The target was an OB-fold nucleic acid binding protein (tRNA/helicase-type) from Nostocaceae.

Target sequence: MILLLCGCGSWTNTGLNPSPFRLSANATPIKQIQKPQSQEVTVYIQGKVEKIAPLMQRRAYQINDGTGKIWVISQQKNLQIGQEAVFKGKVKYQSIPLAGQDYGEVYLAE

Starting minibinder sequence: GKSFKEIAKELKKEFEEIAIEKLKKPNSKEIREILFEFYIEFGLDLEEDIDEKELEKVIKKFKKKLKKLKKLAQ

Predicted starting complex, target first:
């Protein structure tokens, strides 16, 4: 019987090379997502819905993947808090210039 | 009278003035979260071509966000 936990710990010391566990291979850790420069960047993320902010035509979901949190703007309306979800979105930046400082944040637009 | 877009811009200005004062205080994390939610709603909802009924709903949402911001403790 192969359990998820057993695969990671045991092979590091044996010299045998079992196939690595591959879950969400295309997913970018949220902590690695940075402010876009001049080129459009598309990433996948996977995590739990932590907050929902309903917009008029869309919803904003705050996703936590254990490395960080990011807002995702999506037309999906069926996600609930606590649900695991995968998003493919363009990395965007919302500037918030107030009193000489920028309180802006990076987000994804699906 | 004023258009709904003009009313929304005035509400944004009032929201920003209050947010600036609250951001000067320690423990501003909740203020920053509300600020970001407001800017996302303002930018996305007002940049789209929406009719006056939908814009009125956006204005009501902005007024609720402003009221919440005013109630937040330091």
């Amino acid at each position: 019987m192969i359990l998820l936990l057993c695969g990671c710990g045991s092979w590091t010391n044996t010299g045998l090379n079992p196939s690595p566990f591959r879950l969400s291979a295309n997913a970018t850790p949220i902590k690695q997502i940075q402010k876009p420069q001049s080129q459009e960047v598309t990433v996948y993320i996977q995590g739990k819905v932590e907050k929902i902010a309903p917009l008029m035509q869309r919803r904003a979901y705050q996703i936590n993947d254990g490395t960080g949190k990011i807002w995702v703007i999506s037309q999906q309306k069926n996600l609930q808090i606590g649900q695991e979800a995968v998003f493919k979105g363009k990395v965007k930046y919302q500037s918030i210039p107030l009193a000489g400082q920028d309180y802006g944040e990076v987000y994804l637009a699906e | 009278g004023k258009s709904f877009k003009e009313i929304a811009k005035e509400l944004k200005k009032e929201f920003e003035e209050i947010a600036i004062e609250k951001l000067k205080k320690p423990n501003s994390k909740e203020i920053r979260e509300i600020l970001f939610e407001f800017y996302i709603e303002f930018g996305l909802d007002l940049e789209e071509d929406i009719d006056e009924k939908e814009l009125e709903k956006v204005i009501k949402k902005f007024k609720k966000k402003l009221k919440k911001l005013k109630k937040l403790a330091q």

All structures and all effects of substitutions were computed predictions, not measurements.

## Design 1: Gly43Arg

Gly43Arg, in binder helix 2, improved predicted binding over the starting design. The glycine had made no consistent contact, whereas the arginine reached target Gln94 and Tyr107, hydrogen bonding to both and resting against the glutamine. These polar contacts, perhaps helped by arginine's greater helix propensity, apparently outweighed a lost hydrogen bond from binder Lys61 to the backbone of target Pro54. This design became the incumbent.

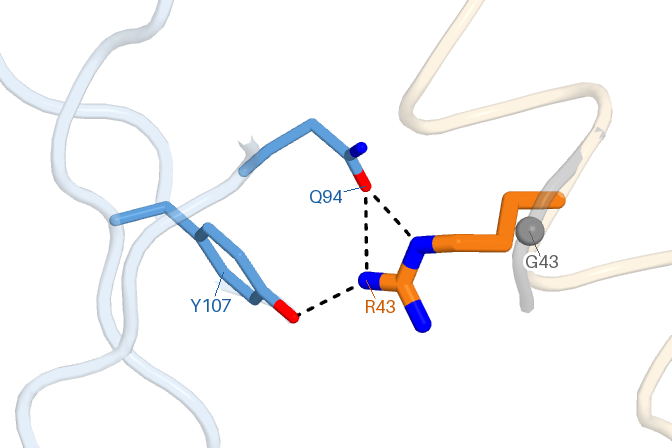
Gly43Arg, with the old residue in gray, the new side chain in orange, and target Gln94 and Tyr107 in blue. Dashes in these pictures mark polar contacts in a single prediction; the description keeps to bonds found in a majority of the models.

## Design 2: Ala19Pro

Ala19Pro, in helix 1, was predicted to destabilize the complex severely and was dropped. The alanine had only grazed target Leu98, and the variant could not be placed reliably on the target. Proline lacks the amide hydrogen needed within a helix, so it probably distorted the segment that presented binder Glu16, Ile20 and Leu23.

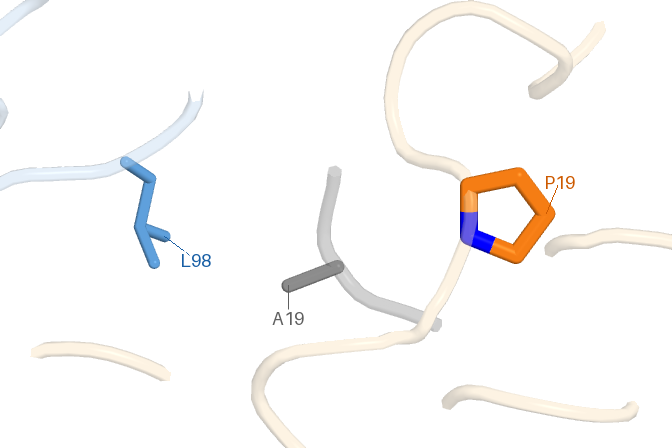
Ala19Pro near target Leu98, with the variant superimposed on the earlier design's pose.

## Design 3: Glu41Asp

With Glu41Asp in helix 2, predicted binding was essentially unchanged. The shorter side chain kept both the negative charge and the contact with target Leu55, which may explain the tolerance. Binder Leu44 and Asp45 lost touch with that leucine, while binder Lys61 regained its hydrogen bond to the target backbone. The incumbent kept Glu41.

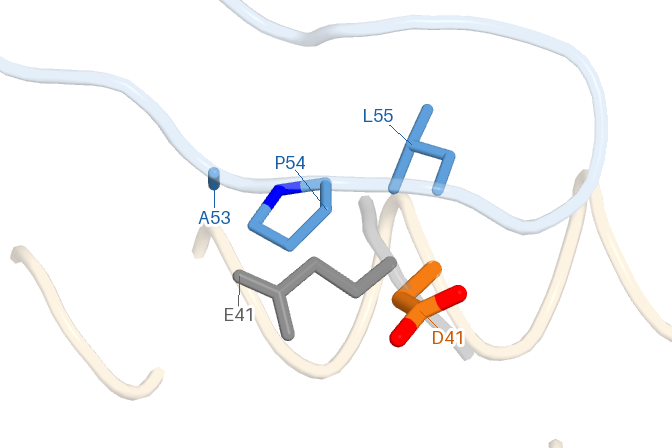
Glu41Asp beside target Ala53, Pro54 and Leu55.

## Design 4: Leu35Met/Glu37Phe

The helix 2 pair Leu35Met/Glu37Phe was computed to be favorable. Binder Glu37 had formed a salt bridge with target Lys51 and touched Trp71. Phenylalanine gave up the bridge but spread over target Ala53, Leu55, Ala60 and Trp71, a nonpolar patch suited to an aromatic ring. Binder Met35 retained the leucine's contacts with target Ile96 and Tyr103 but not Leu98. Covering the patch was the likelier source of the gain, although neither substitution was tested alone. Both joined Arg43 in the incumbent.

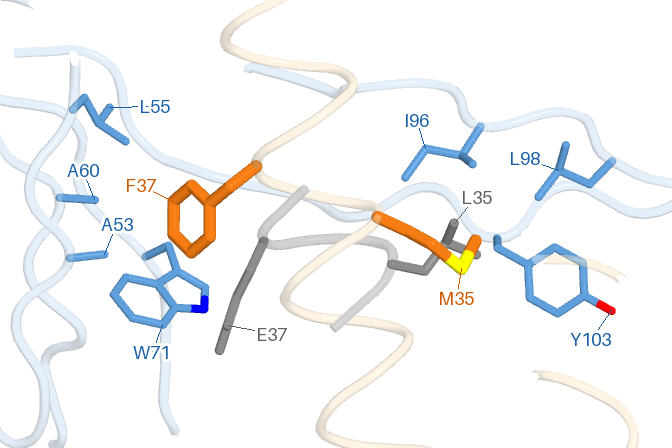
Leu35Met/Glu37Phe with target Ala53, Leu55, Ala60, Trp71, Ile96, Leu98 and Tyr103.

## Design 5: Ile40Val/Leu44Ile

Ile40Val/Leu44Ile, on successive turns of helix 2, greatly reduced predicted binding. Binder Ile40 had nestled against target Ile73, Gln94 and Tyr107, and valine, one carbon smaller, no longer reached the tyrosine. Binder residue 44 shifted from target Arg58 to Ile73. Looser packing at position 40 was a plausible cause, though the second substitution could also have contributed. The incumbent stood.

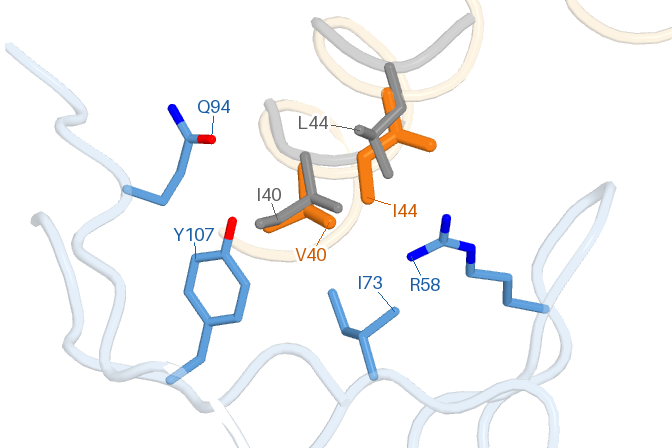
Ile40Val/Leu44Ile among target Arg58, Ile73, Gln94 and Tyr107.

## Design 6: Glu33Met/Lys61Trp

With Glu33Met/Lys61Trp, in helices 2 and 3, the modelled interface deteriorated sharply. Methionine preserved binder Glu33's contact with target Trp71 but, being uncharged, could not keep its salt bridge to target Lys51. Tryptophan lay against target Met56, as the lysine had. Losing the charge pair may have been costly, especially with binder Glu37 already gone, but the tryptophan's bulk could not be excluded as a cause. Neither substitution was kept.

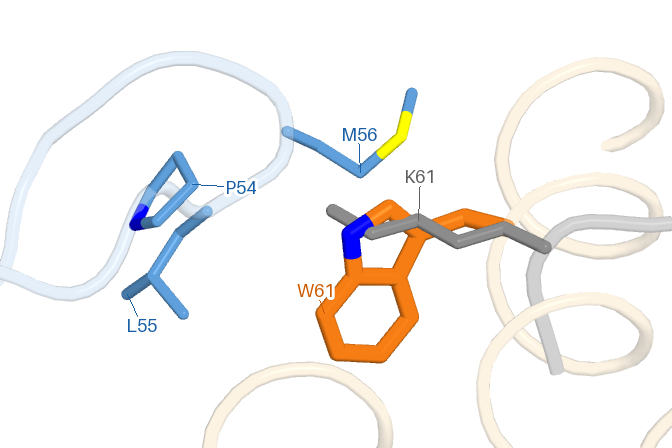
Lys61Trp beside target Pro54, Leu55 and Met56.

## Design 7: Ile40Val/Glu41Arg

The design carrying Ile40Val/Glu41Arg in helix 2 was predicted to bind much more weakly and was set aside. Valine again fell short of target Tyr107. Arginine stayed on target Leu55 and added a hydrogen bond to the neighboring Pro54 backbone, while binder Phe37 lost contact with that leucine. The resemblance to design 5 cast suspicion on the valine, although the charge reversal at position 41 might also have mattered.

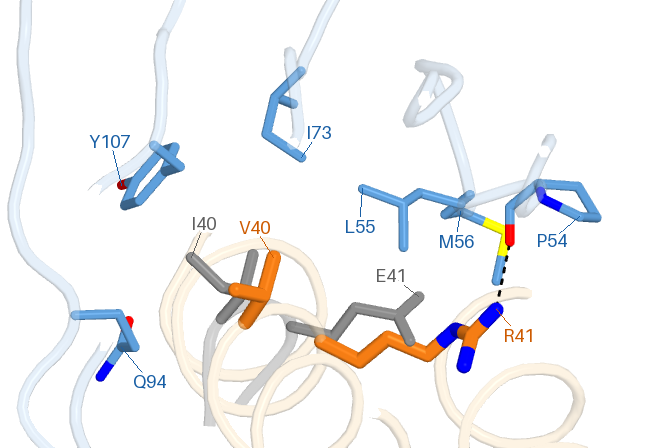
Ile40Val/Glu41Arg with target Pro54, Leu55, Met56, Ile73, Gln94 and Tyr107.

## Design 8: Tyr39Trp/Ile40Thr

Tyr39Trp/Ile40Thr, at adjacent helix 2 positions, was computed to be highly unfavorable. The tyrosine had touched target Gln94 and Ile96, but the larger tryptophan kept only Gln94. The small, polar threonine retained target Ile73 and lost Gln94 and Tyr107. Both positions thus engaged less of the target, and either could have accounted for the result. The incumbent was retained.

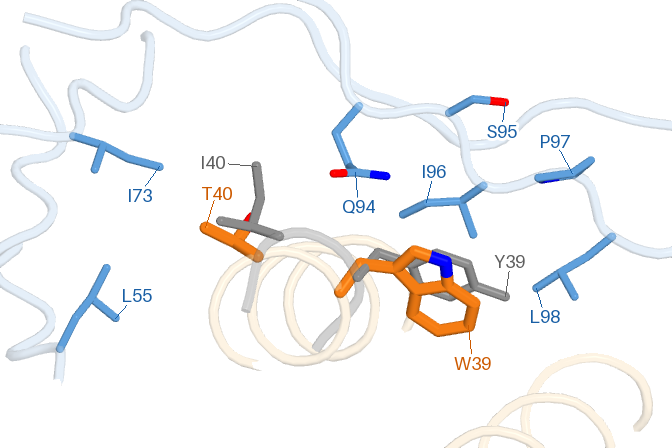
Tyr39Trp/Ile40Thr near target Leu55, Ile73 and the stretch from Gln94 to Leu98.

## Design 9: Arg32Ala

Arg32Ala, in helix 2, was enough to reduce predicted binding steeply. The arginine had lain against target Tyr103, whereas alanine only brushed target Ile96. Binder Met35 also lost its contact with the tyrosine. Arginine's long chain and flat, charged tip suit an aromatic face, so uncovering this loop residue probably explained the loss. Arg32 stayed in the incumbent.

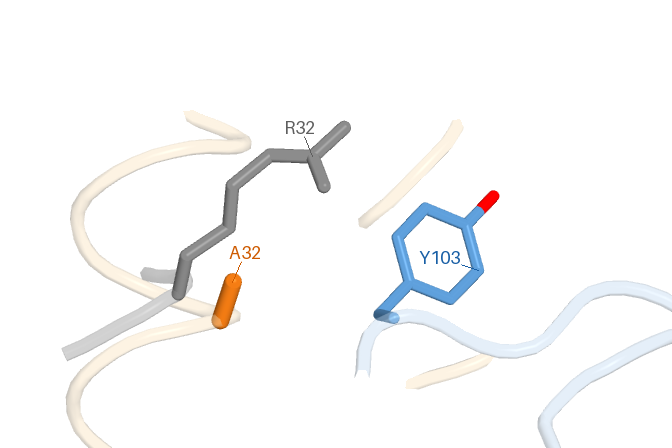
Arg32Ala next to target Tyr103.

## Design 10: Phe36Gln/Tyr39Leu

Phe36Gln/Tyr39Leu, in helix 2, was predicted to destabilize the complex strongly and was discarded. Binder Phe36 had spanned target Trp71, Gln94, Glu105 and Tyr107, while binder Tyr39 covered target Gln94 and Ile96. The variant's placement was too uncertain for new contacts to be read. Removing both rings presumably stripped away much of the central packing, though their separate contributions remained unknown.

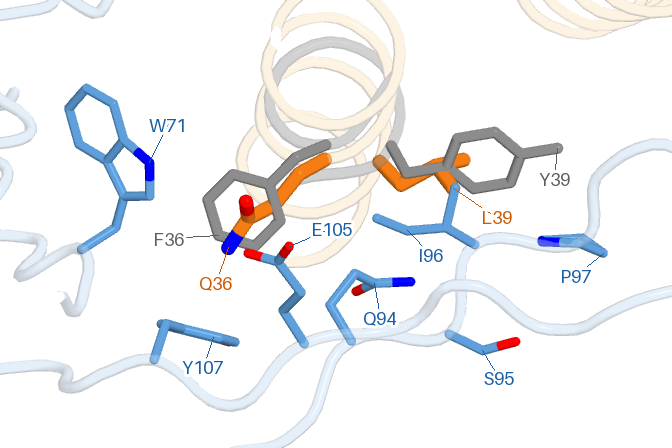
Phe36Gln/Tyr39Leu with target residues including Trp71, Gln94, Ile96, Glu105 and Tyr107.

## Design 11: Ile40His/Leu44Trp

After Ile40His/Leu44Trp in helix 2, the modelled interface deteriorated greatly. Histidine still touched target Ile73 and Tyr107 but lost Gln94. Tryptophan found no stable partner, whereas the leucine had met target Arg58. Binder Arg43 also lost its hydrogen bonds to target Gln94 and Tyr107, suggesting that one or both new rings disturbed the neighboring polar contacts. Neither was carried forward.

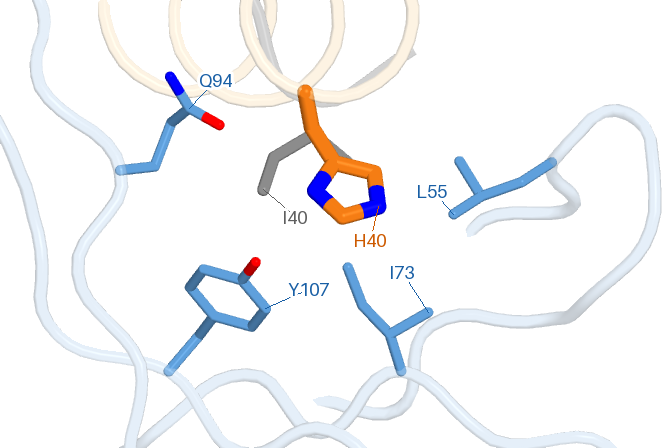
Ile40His among target Leu55, Ile73, Gln94 and Tyr107.

## Design 12: Lys61Glu

Lys61Glu, a charge reversal in helix 3, left predicted binding about the same. Glutamate rested on target Met56 just as lysine had, and binder Phe62 joined it there. Charge therefore seemed unimportant at this position, hinting that design 6 had suffered from Glu33Met or from tryptophan's size more than from losing the lysine. The incumbent kept Lys61.

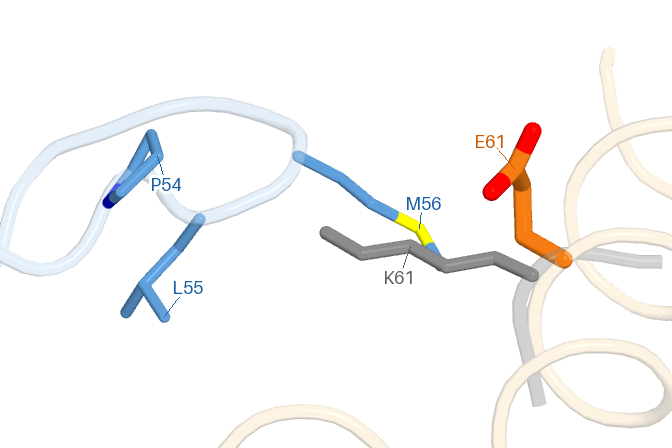
Lys61Glu beside target Pro54, Leu55 and Met56.

## Design 13: Tyr39Gln

With Tyr39Gln alone in helix 2, the design was predicted to bind far more weakly. Glutamine maintained contact with target Gln94 but not Ile96, and binder Ile20 and Met35 slipped off target Ala99 and Tyr103, respectively. Tryptophan had likewise missed target Ile96 in design 8, so tyrosine's particular shape appeared to suit this nonpolar loop residue. Tyr39 was retained.

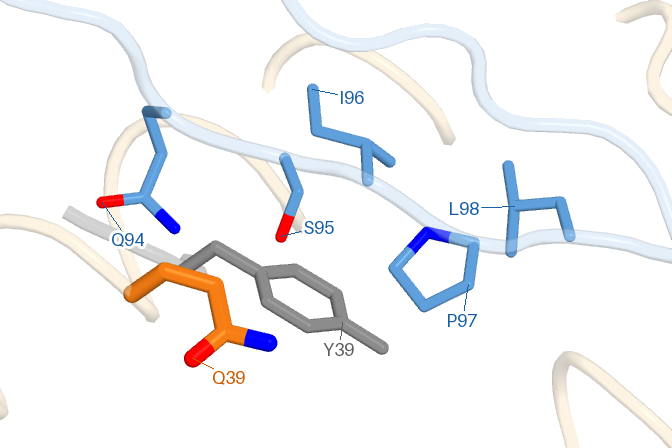
Tyr39Gln along the target segment from Gln94 to Leu98.

## Design 14: Asp45Trp

Asp45Trp, late in helix 2, was computed to be unfavorable and was not adopted. Both side chains lay against target Met56. Around that methionine, binder Ile50 came into contact and binder Lys61 withdrew, while farther away binder Met35 lost target Tyr103. These mixed changes did not clearly explain the outcome, but the large ring found no additional partner.

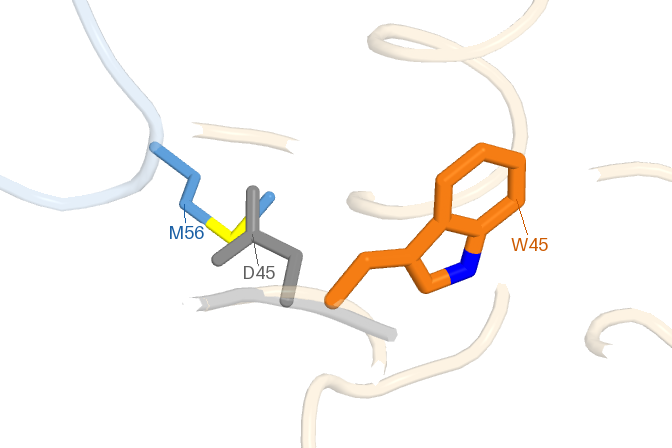
Asp45Trp next to target Met56.

## Design 15: Glu41Asp/Arg43Asn

Glu41Asp/Arg43Asn shortened two helix 2 side chains, and predicted binding was greatly reduced. Aspartate kept target Leu55 and gained packing and a backbone hydrogen bond with target Met56. Asparagine preserved the arginine's hydrogen bond to target Gln94 but not the one to Tyr107. Because Glu41Asp alone had been neutral, albeit on an earlier incumbent, losing arginine's reach was the more probable cause. The pair was rejected.

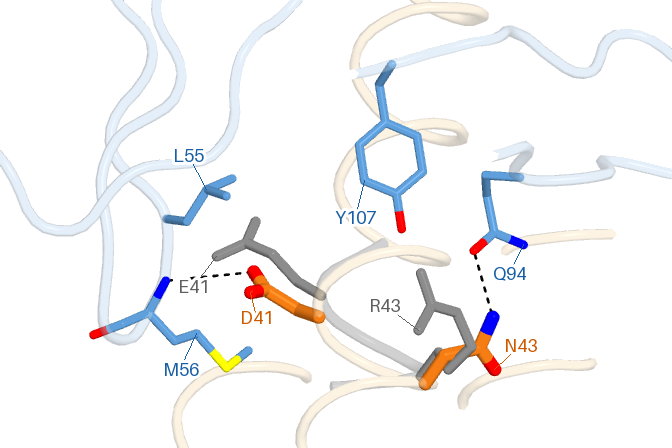
Glu41Asp/Arg43Asn with target Leu55, Met56, Gln94 and Tyr107.

## Design 16: Ile50Phe/Val58Leu

Ile50Phe/Val58Leu was predicted to stabilize the complex. Binder Ile50, in the loop between helices 2 and 3, had lacked a lasting contact, but phenylalanine reached target Met56 and Gln57. In helix 3, leucine stayed on target Met56 as valine had, and binder Lys61 traded that methionine for a hydrogen bond to the target Pro54 backbone. The larger nonpolar side chains may have enclosed this target loop more snugly, though their effects were not separated. Both entered the incumbent.

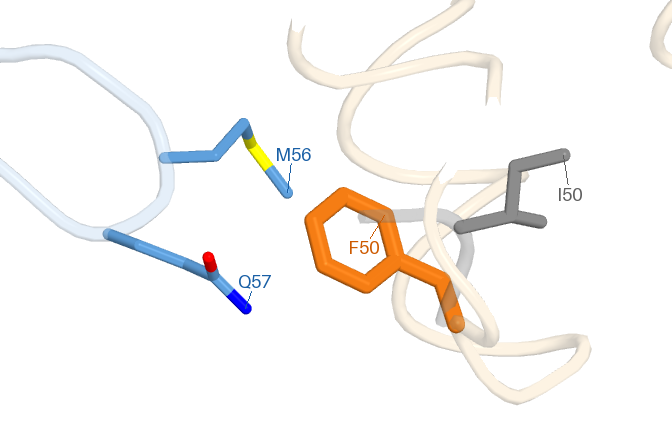
Ile50Phe by target Met56 and Gln57, with the old binder superimposed on the new pose.

## Design 17: Ile40Gln/Leu44Met

Ile40Gln/Leu44Met, in helix 2, was computed to be very unfavorable. Glutamine kept the isoleucine's packing against target Ile73 and Tyr107 and formed hydrogen bonds to Gln94 and Tyr107. Binder residue 44 had no regular partner before or after. However, binder Arg43 lost its bond to target Tyr107, and binder Asp45 and Phe50 left target Met56. The glutamine may have competed with the arginine, or cost more to bury than its hydrogen bonds repaid, though the methionine's role was unresolved. The incumbent remained.

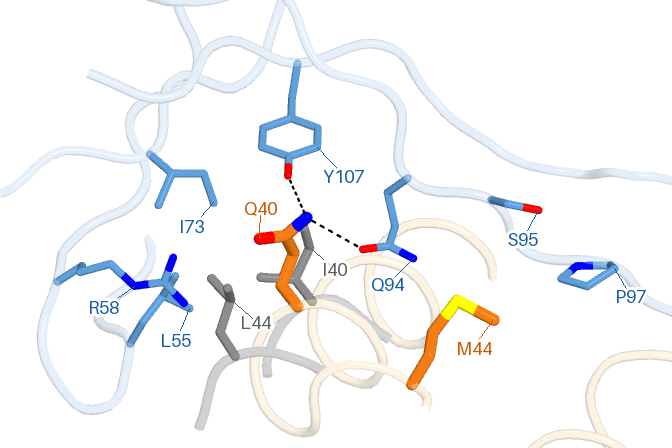
Ile40Gln/Leu44Met with target residues including Arg58, Ile73, Gln94 and Tyr107.

## The final design and what the predictions favored

Design 16 was the best overall, carrying Leu35Met/Glu37Phe/Gly43Arg/Ile50Phe/Val58Leu. It was predicted to bind much more tightly than the starting design, and its interface was modelled with confidence.

Final sequence: GKSFKEIAKELKKEFEEIAIEKLKKPNSKEIREIMFFFYIEFRLDLEEDFDEKELEKLIKKFKKKLKKLKKLAQ

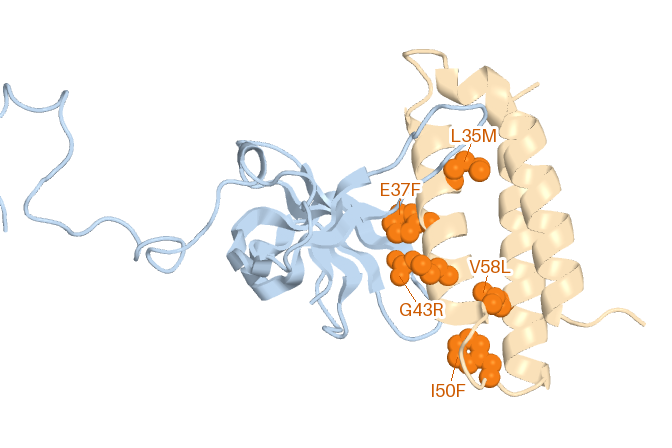
The final complex, with the target in pale blue, the binder in pale orange, and side chains that differ from the start as orange spheres.

The predictions favored an interface carried by binder helix 2. At its center, aromatic Phe36 and aliphatic Ile40 covered the target surface formed by Trp71, Ile73, Gln94 and Tyr107. Binder Tyr39 extended the packing to target Ile96, and a long hydrogen bond donor, binder Arg43, reached target Gln94 and Tyr107. Binder Arg32 covered target Tyr103, while acidic binder Glu33 paired with target Lys51.

Around this core, the favored designs added nonpolar surface, in each case as part of a pair of substitutions: binder Phe37 over the patch beside target Trp71, and binder Phe50 and Leu58 around target Met56. Helix 1 flanked target Leu98 and Tyr103. A shorter acid at binder position 41 and reversed charge at 61 were tolerated.

The predictions argued against proline within helix 1, shortening binder Arg32 or Arg43, replacing Tyr39, and tryptophan at 45. Every design that replaced binder Glu33, Phe36 or Ile40 also fared much worse, though always alongside another substitution. New hydrogen bonds did not rescue designs that weakened the central contacts.